Student: A tryptophan on a loop stands out at this site on the target, a bacterial phosphoesterase. The binder is a 92-residue minibinder.

Target sequence: MKVGIISDTHDNMAKIKDMVSILNSRGVDFMLHAGDFIAPFSLGPFKDLKCGWAGVFGNNDGERKGLLKKSEGRIKNPPYFMKLSSKTIILMHELKSLDADVLICGHTHQPEISRNGDKLIINPGEVCGWLTGKSSLAILGIESLRAEIIYF

Starting binder: SRLAEIAEEVLSEVESKFPEYREFVAKVRAELEKPEVKKALEAAVAAGDKDEFKRVFYGARQAVQEKAPENETEQKAGFVMIRRVSELLSQQ

This is the structural model for those sequences.
């Protein structure tokens, strides 16, 4: 099972469309968004995903009612706890020390894959690319707990 | 609270530092002057409510961008505004 992981899309419509194309071409089974969408109109390209998705609100997601409605309830309050293929995953925007097999965060716009003991910690970086100069996303193999950063 | 000063500081800084964003800033100012938006912003300021302040200010920016959601210049201008608001709010 492949999980696409993105964050900090910040209304960059061109890069959001590129992200959708990449995830579809990689055959991901599900997508997780770690927050900072920002406006509901930025969810338009998500309709072209070939997989389901869920997300959490980020610190800059001020129009939460509009995001909730446009996403049809897919965006949750962080932390969001889930279990995929017997692995525990916590999706959040700002990283907090919580107990799970995988912690997923965003906020810093800096892509990072690290481990703290048996915990895998993934920040996919920013889809928008405006803070660091590079757009990025992550792909996680759930069973192997192996992740990679893809720049675009 | 200093929330009203933050709104004007962000708008003034963005239009001064980025002349290419001046038209977008003018549209956001016009949105913030609408009676219902102005009332909501004033209430958030009076309450010292940072979350409601963000909802109203970011909502004004969003209302401008929704009219041309593919406009990259407005997307970048909105990003700069949000980042600056977040910085100033974190400084208290």
């Amino acid at each position: 099972m492949k999980v696409g992981i993105i964050s900090d899309t910040h209304d960059n419509m061109a890069k959001i469309k590129d992200m959708v194309s990449i995830l579809n071409s990689r055959g991901v089974d599900f997508m997780l968004h770690a927050g900072d969408f920002i406006a509901p109109f930025s969810l338009g390209p998500f309709k072209d995903l070939k997989c389901g998705w869920a997300g959490v609100f980020g610190n800059n997601d001020g129009e939460r009612k509009g995001l909730l409605k446009k996403s049809e309830g897919r965006i949750k309050n962080p932390p969001y706890f889930m279990k995929l293929s017997s692995k525990t995953i916590i999706l959040m925007h700002e990283l907090k020390s919580l107990d799970a097999d995988v912690l997923i965060c965003g906020h810093t716009h800096q892509p990072e894959i690290s481990r703290n003991g048996d915990k895998l910690i993934i920040n996919p970086g920013e889809v928008c690319g405006w803070l660091t100069g590079k757009s990025s996303l992550a792909i996680l193999g759930i069973e192997s707990l192996r992740a990679e950063i893809i720049y675009f | 609270s200093r929330l009203a000063e933050i709104a004007e500081e962000v708008l003034s800084e963005v239009e001064s530092k980025f002349p290419e964003y001046r038209e977008f800033v003018a549209k956001v100012r016009a949105e913030l002057e609408k009676p219902e938006v102005k009332k909501a912003l004033e209430a958030a300021v009076a309450a010292g409510d940072k979350d409601e302040f963000k909802r109203v200010f970011y909502g004004a920016r969003q209302a401008v961008q929704e009219k041309a959601p593919e406009n990259e210049t407005e997307q970048k201008a909105g990003f700069v505004m949000i980042r600056r608001v977040s910085e100033l709010l974190s400084q208290q």

How should I read what happens to it?

Tutor: Every structure and binding outcome here is computed, not measured. The binder meets the target through helices 4 and 5. Each trial mutates the best binder so far, the template, and is compared with it.

Student: The first trial pairs Y58->V in helix 4 with R83->L in helix 5. The tyrosine rests on target N60, the arginine on target L131.

Tutor: This design is predicted to bind much more weakly. V58 meets target G62 instead, and L83 hardly reaches L131. Both side chains may be too short, though their effects can't be separated.

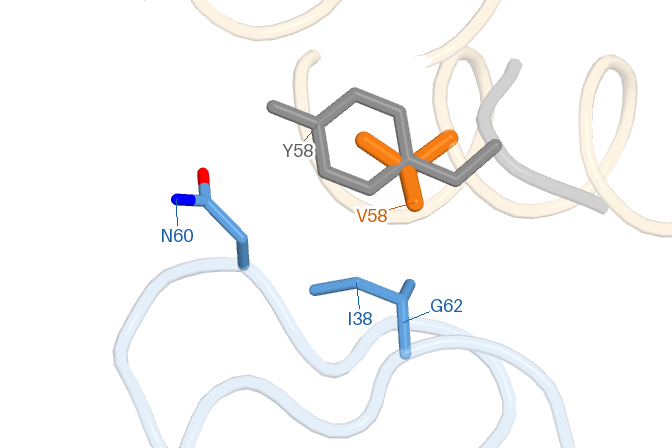
Y58->V beside target I38, N60 and G62, with the old side chain gray, the new one orange and target residues blue. The close-ups each come from a single predicted structure, whose polar contacts are dashed; some don't hold up in repeat predictions, and the text doesn't count them.

Student: What about K76->I? That helix 5 lysine lies against the target's tryptophan, W130.

Tutor: It is computed to be strongly unfavorable. Isoleucine still touches W130, but binder Q75 loses target D11. A flexible lysine may fit along the ring better than a branched side chain.

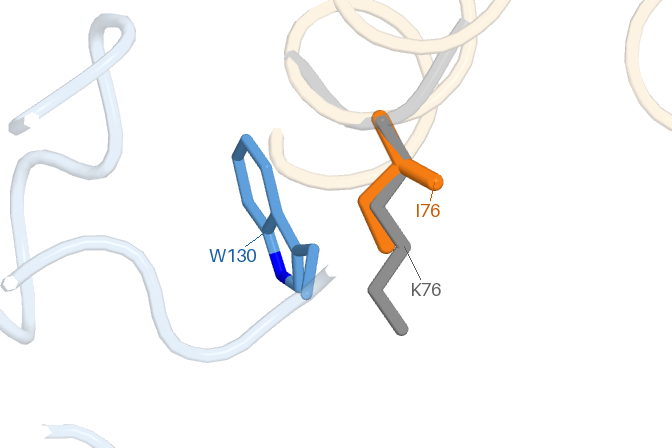
K76->I next to target W130.

Student: In helix 4, Q65 touches target F41. What does Q65->Y do?

Tutor: It is predicted to destabilize the complex greatly. The tyrosine keeps F41 and hydrogen-bonds to target D11, but binder Q62, P69 and Q75 lose contact with target E63, F41 and D11, respectively. The ring probably displaces its neighbors.

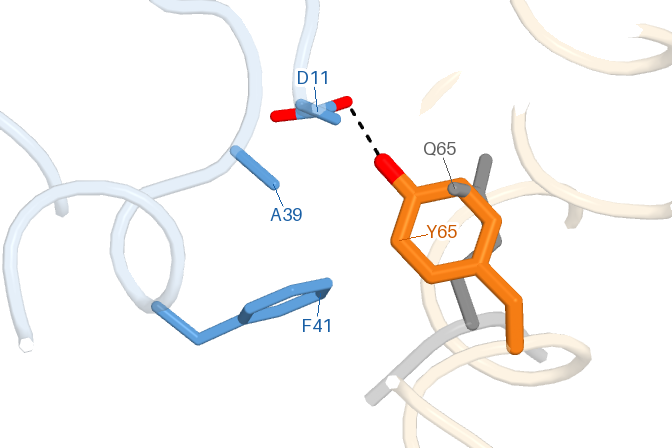
Q65->Y among target D11, A39 and F41.

Student: R61, also in helix 4, forms a salt bridge with target D11. How does R61->K fare?

Tutor: The mutant is predicted to bind more tightly and becomes the template. Lysine keeps the positive charge and the same salt bridge, so the contacts don't explain the gain.

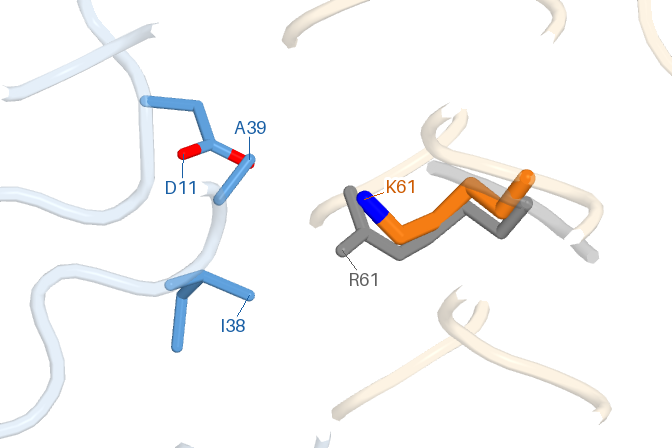
R61->K with target D11, I38 and A39.

Student: And R55->L? This helix 4 arginine only grazes target G62 and E63.

Tutor: That is predicted to diminish binding. Leucine settles against E63, while binder Q62 loses E63 and binder Q75 loses target M13. A purely hydrophobic side chain may be a poor match for this polar spot.

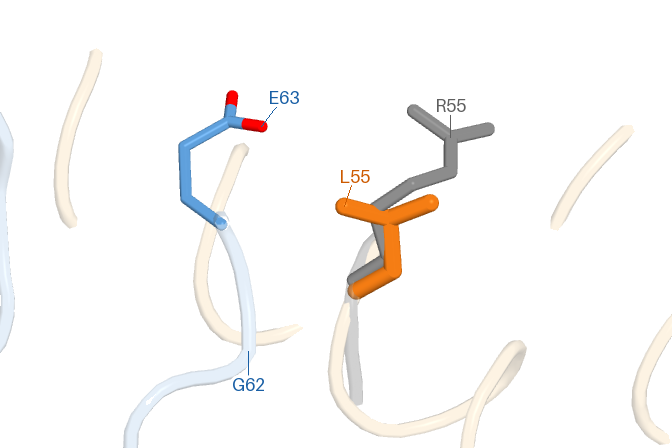
R55->L near target G62 and E63.

Student: Next come E66->V in helix 4 and P69->A in the following loop. Both original residues lean on target F41.

Tutor: Together they are computed to be unfavorable. V66 stays on F41, but A69 leaves it and only brushes target M13. Losing proline's contact and rigidity could matter, but neither mutation is tested alone.

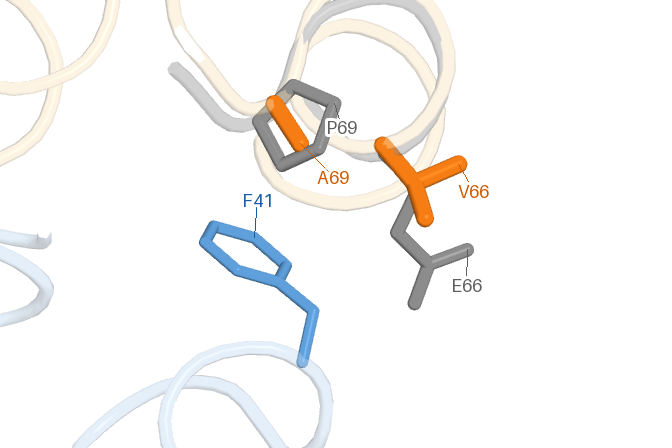
E66->V and P69->A around target F41.

Student: I82 in helix 5 sits against target I38 and N60. What happens with I82->R?

Tutor: Binding is predicted to diminish sharply. Arginine keeps both partners and hydrogen-bonds to target H10. However, binder K61 loses its salt bridge, and binder K54 and Y58 let go of target N59 and N60. A long, charged residue seems to disrupt a space suited to a compact hydrophobic one.

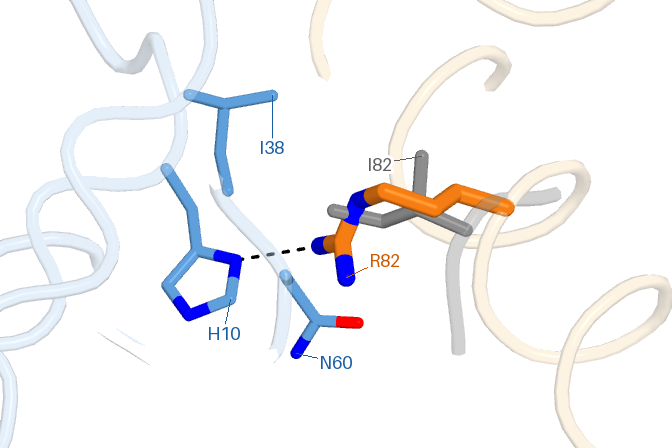
I82->R with target H10, I38 and N60.

Student: Back at the lysine lying on target W130, what about K76->W?

Tutor: The design is predicted to bind far more weakly. The two tryptophans touch, and binder Q62 loses target E63. Since isoleucine also fares badly, contact with W130 appears insufficient, and lysine's charge or flexibility may be what counts.

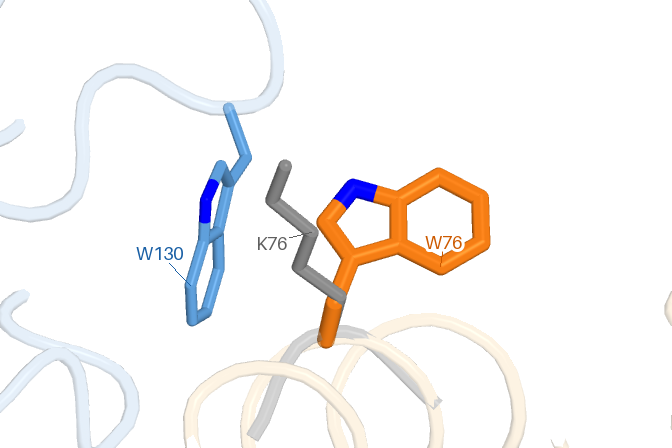
K76->W beside target W130.

Student: F79 in helix 5 nestles against target H10, H109 and W130. What does F79->S give?

Tutor: It is computed to be highly unfavorable. No reliable binding arrangement emerges, so there are no new contacts to describe. Presumably a small, polar serine cannot fill the space among those rings.

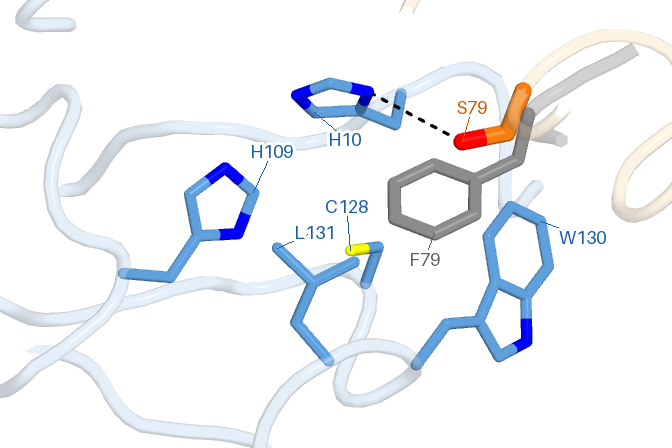
F79->S with target H10, H109, C128, W130 and L131.

Student: Now R55->E comes with E72->Q. Binder R55 skims target G62 and E63, while E72, in helix 5, skims target W130.

Tutor: The pair is predicted to boost binding, and both enter the template. E55 lies against target E63 and K65 and hydrogen-bonds to the backbone of target R64 and K65, whereas Q72 just grazes target A14. Binder E52 gains a salt bridge to K65, and binder Y58 moves from target N60 to E63. Unlike leucine, glutamate can accept hydrogen bonds from backbone amides, a plausible advantage, though the trial doesn't isolate it.

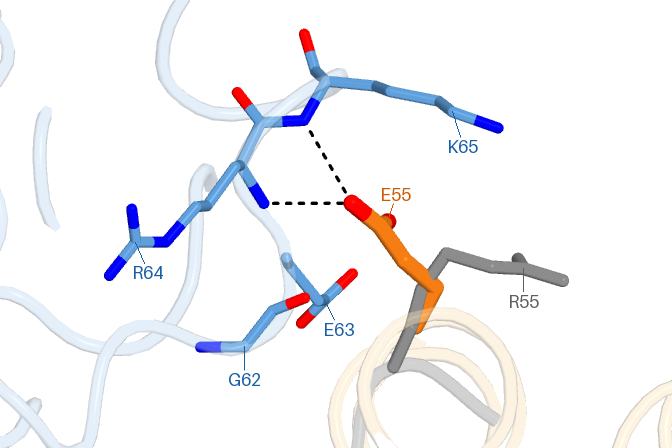
R55->E alongside target G62, E63, R64 and K65.

Student: What if E55->Q alters that backbone partner, together with K54->L? The neighboring lysine now scarcely reaches target N59 and G62.

Tutor: That combination is predicted to destabilize the complex. Q55 keeps the backbone bonds and adds a hydrogen bond to target E63, and L54 rests on G62. Yet binder Y58 loses E63, and binder Q62 loses target P40 and F41. Those losses or the removed charges could be responsible, through either mutation.

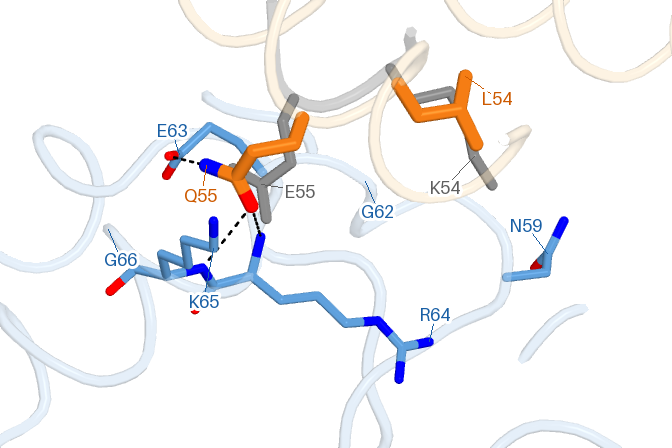
E55->Q and K54->L with target N59 and G62 through G66.

Student: In this template, F79 contacts target H10 and W130. How about F79->H?

Tutor: Weaker binding is predicted. Histidine keeps both contacts and hydrogen-bonds to H10, while target F41 trades binder E66 for P69. The new bond apparently doesn't make up for a smaller, more polar ring.

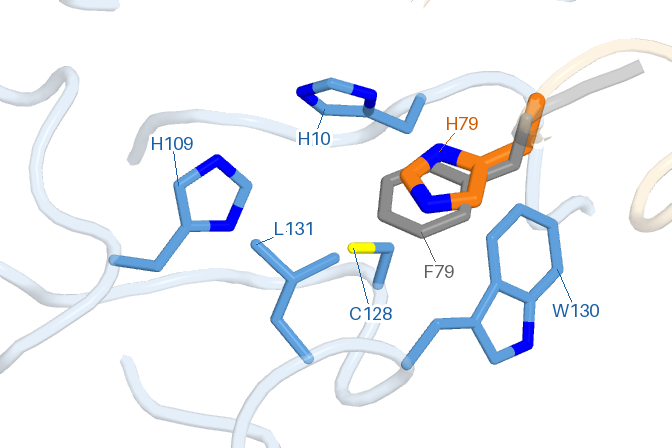
F79->H amid target H10, H109, C128, W130 and L131.

Student: And K61->Y, at the salt bridge with target D11?

Tutor: It is computed to be unfavorable. Tyrosine hydrogen-bonds to D11 and touches target A39, but the salt bridge is gone, and binder Y58 and E66 lose contacts too. The aspartate likely prefers a positive partner.

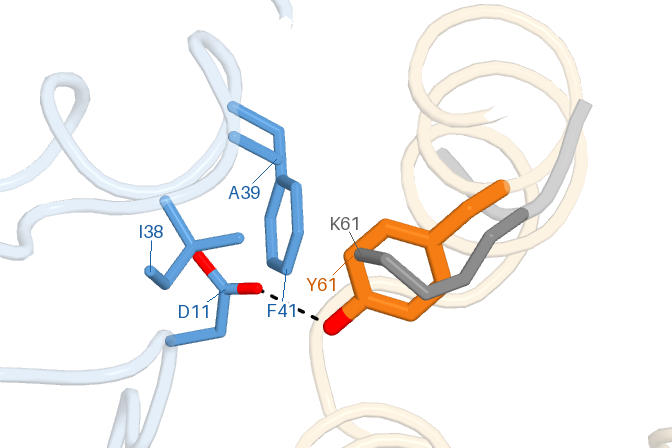
K61->Y near target D11, I38, A39 and F41.

Student: Q62 in helix 4 touches target A39, P40, F41 and E63. What comes of Q62->T?

Tutor: It is predicted to stabilize the complex and joins the template. Threonine gives up P40, keeps the others and adds a hydrogen bond to E63. Its methyl and hydroxyl groups probably suit this partly hydrophobic, partly charged patch.

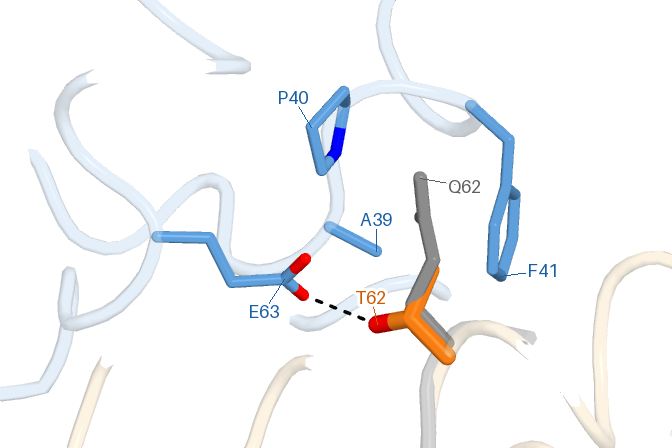
Q62->T against target A39, P40, F41 and E63.

Student: What about I82->V, where isoleucine meets target I38 and N60?

Tutor: Predicted binding is essentially unchanged, so the template keeps isoleucine. Valine holds both contacts, suggesting that a slightly smaller hydrophobic residue is enough.

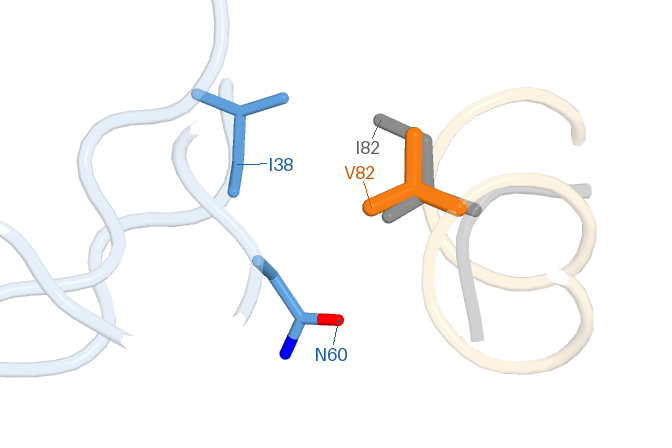
I82->V beside target I38 and N60.

Student: Then K54->I is combined with F79->W. The lysine lightly touches target N59 and G62, and the phenylalanine sits on target H10 and W130.

Tutor: They are predicted to diminish binding. I54 contacts G62, and W79 adds target H109 and L131 to its partners. Meanwhile binder R83 loses L131, and binder Q75 leaves target M13, shifting its hydrogen bond to the backbone of target D11. The bigger ring may crowd its neighbors, but I54 could also be the cause.

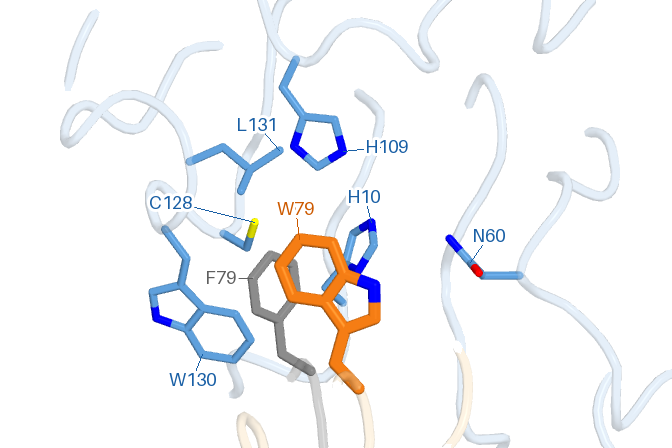
F79->W with target H10, N60, H109, C128, W130 and L131.

Student: R83 rests on target L131 in the template. What does R83->Q change?

Tutor: It is computed to be about neutral, and arginine stays. Glutamine swaps the L131 contact for a hydrogen bond to target N60, perhaps an even trade.

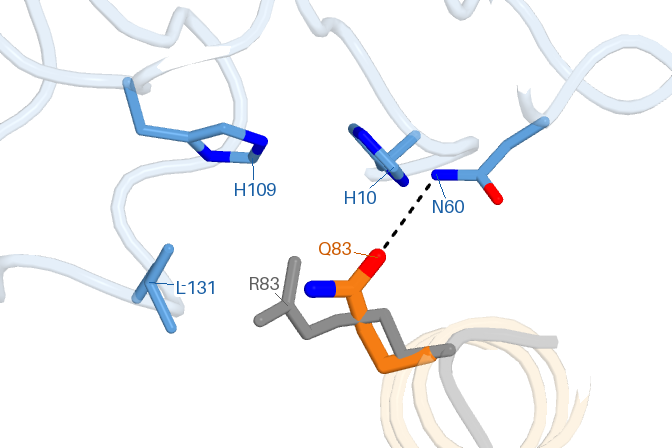
R83->Q near target H10, N60, H109 and L131.

Student: Further along helix 5, S86 hydrogen-bonds to target N60. How does S86->N do?

Tutor: The mutant is predicted to bind about as tightly, so serine remains. Asparagine touches N60 without the hydrogen bond, which suggests that bond is replaceable.

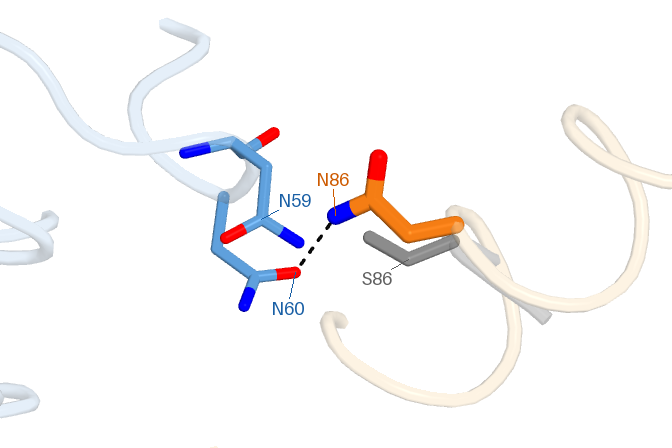
S86->N next to target N59 and N60.

Student: Which design comes out best overall?

Tutor: The one carrying R55->E, R61->K, Q62->T and E72->Q. It is predicted to bind much more tightly than the starting binder, with a confidently modelled interface.

Final binder: SRLAEIAEEVLSEVESKFPEYREFVAKVRAELEKPEVKKALEAAVAAGDKDEFKEVFYGAKTAVQEKAPENQTEQKAGFVMIRRVSELLSQQ

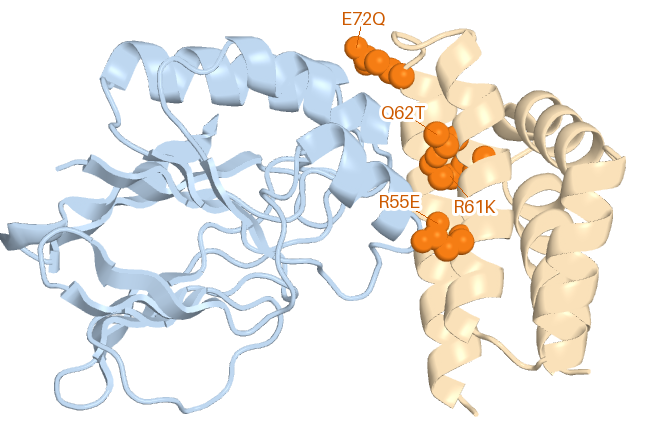
The final complex, with the target pale blue, the binder pale orange and side chains that differ from the start as orange spheres.

Student: So what does this target want from a binder?

Tutor: On binder helix 4, the predictions favor lysine at 61 to pair with target D11, and threonine at 62 to touch target A39 and F41 while bonding to E63. Binder Q65 and E66 also cover F41. The favored design has glutamates at 52 and 55 engaging target K65 and the nearby backbone, with tyrosine at 58 against target G62 and E63.

On helix 5, they favor phenylalanine at 79 against target H10 and W130, lysine at 76 along W130, and isoleucine or valine at 82 by target I38. Binder Q75 links target D11, M13 and W130, while positions 83 and 86 tolerate the polar replacements tried.

They argue against a smaller, polar residue at 79, hydrophobic replacements at 55 or 76, tyrosine at 61 or 65, and arginine at 82. An added hydrogen bond often accompanies weaker predicted binding when existing contacts are lost, so judge each mutation by what happens to its neighbors too.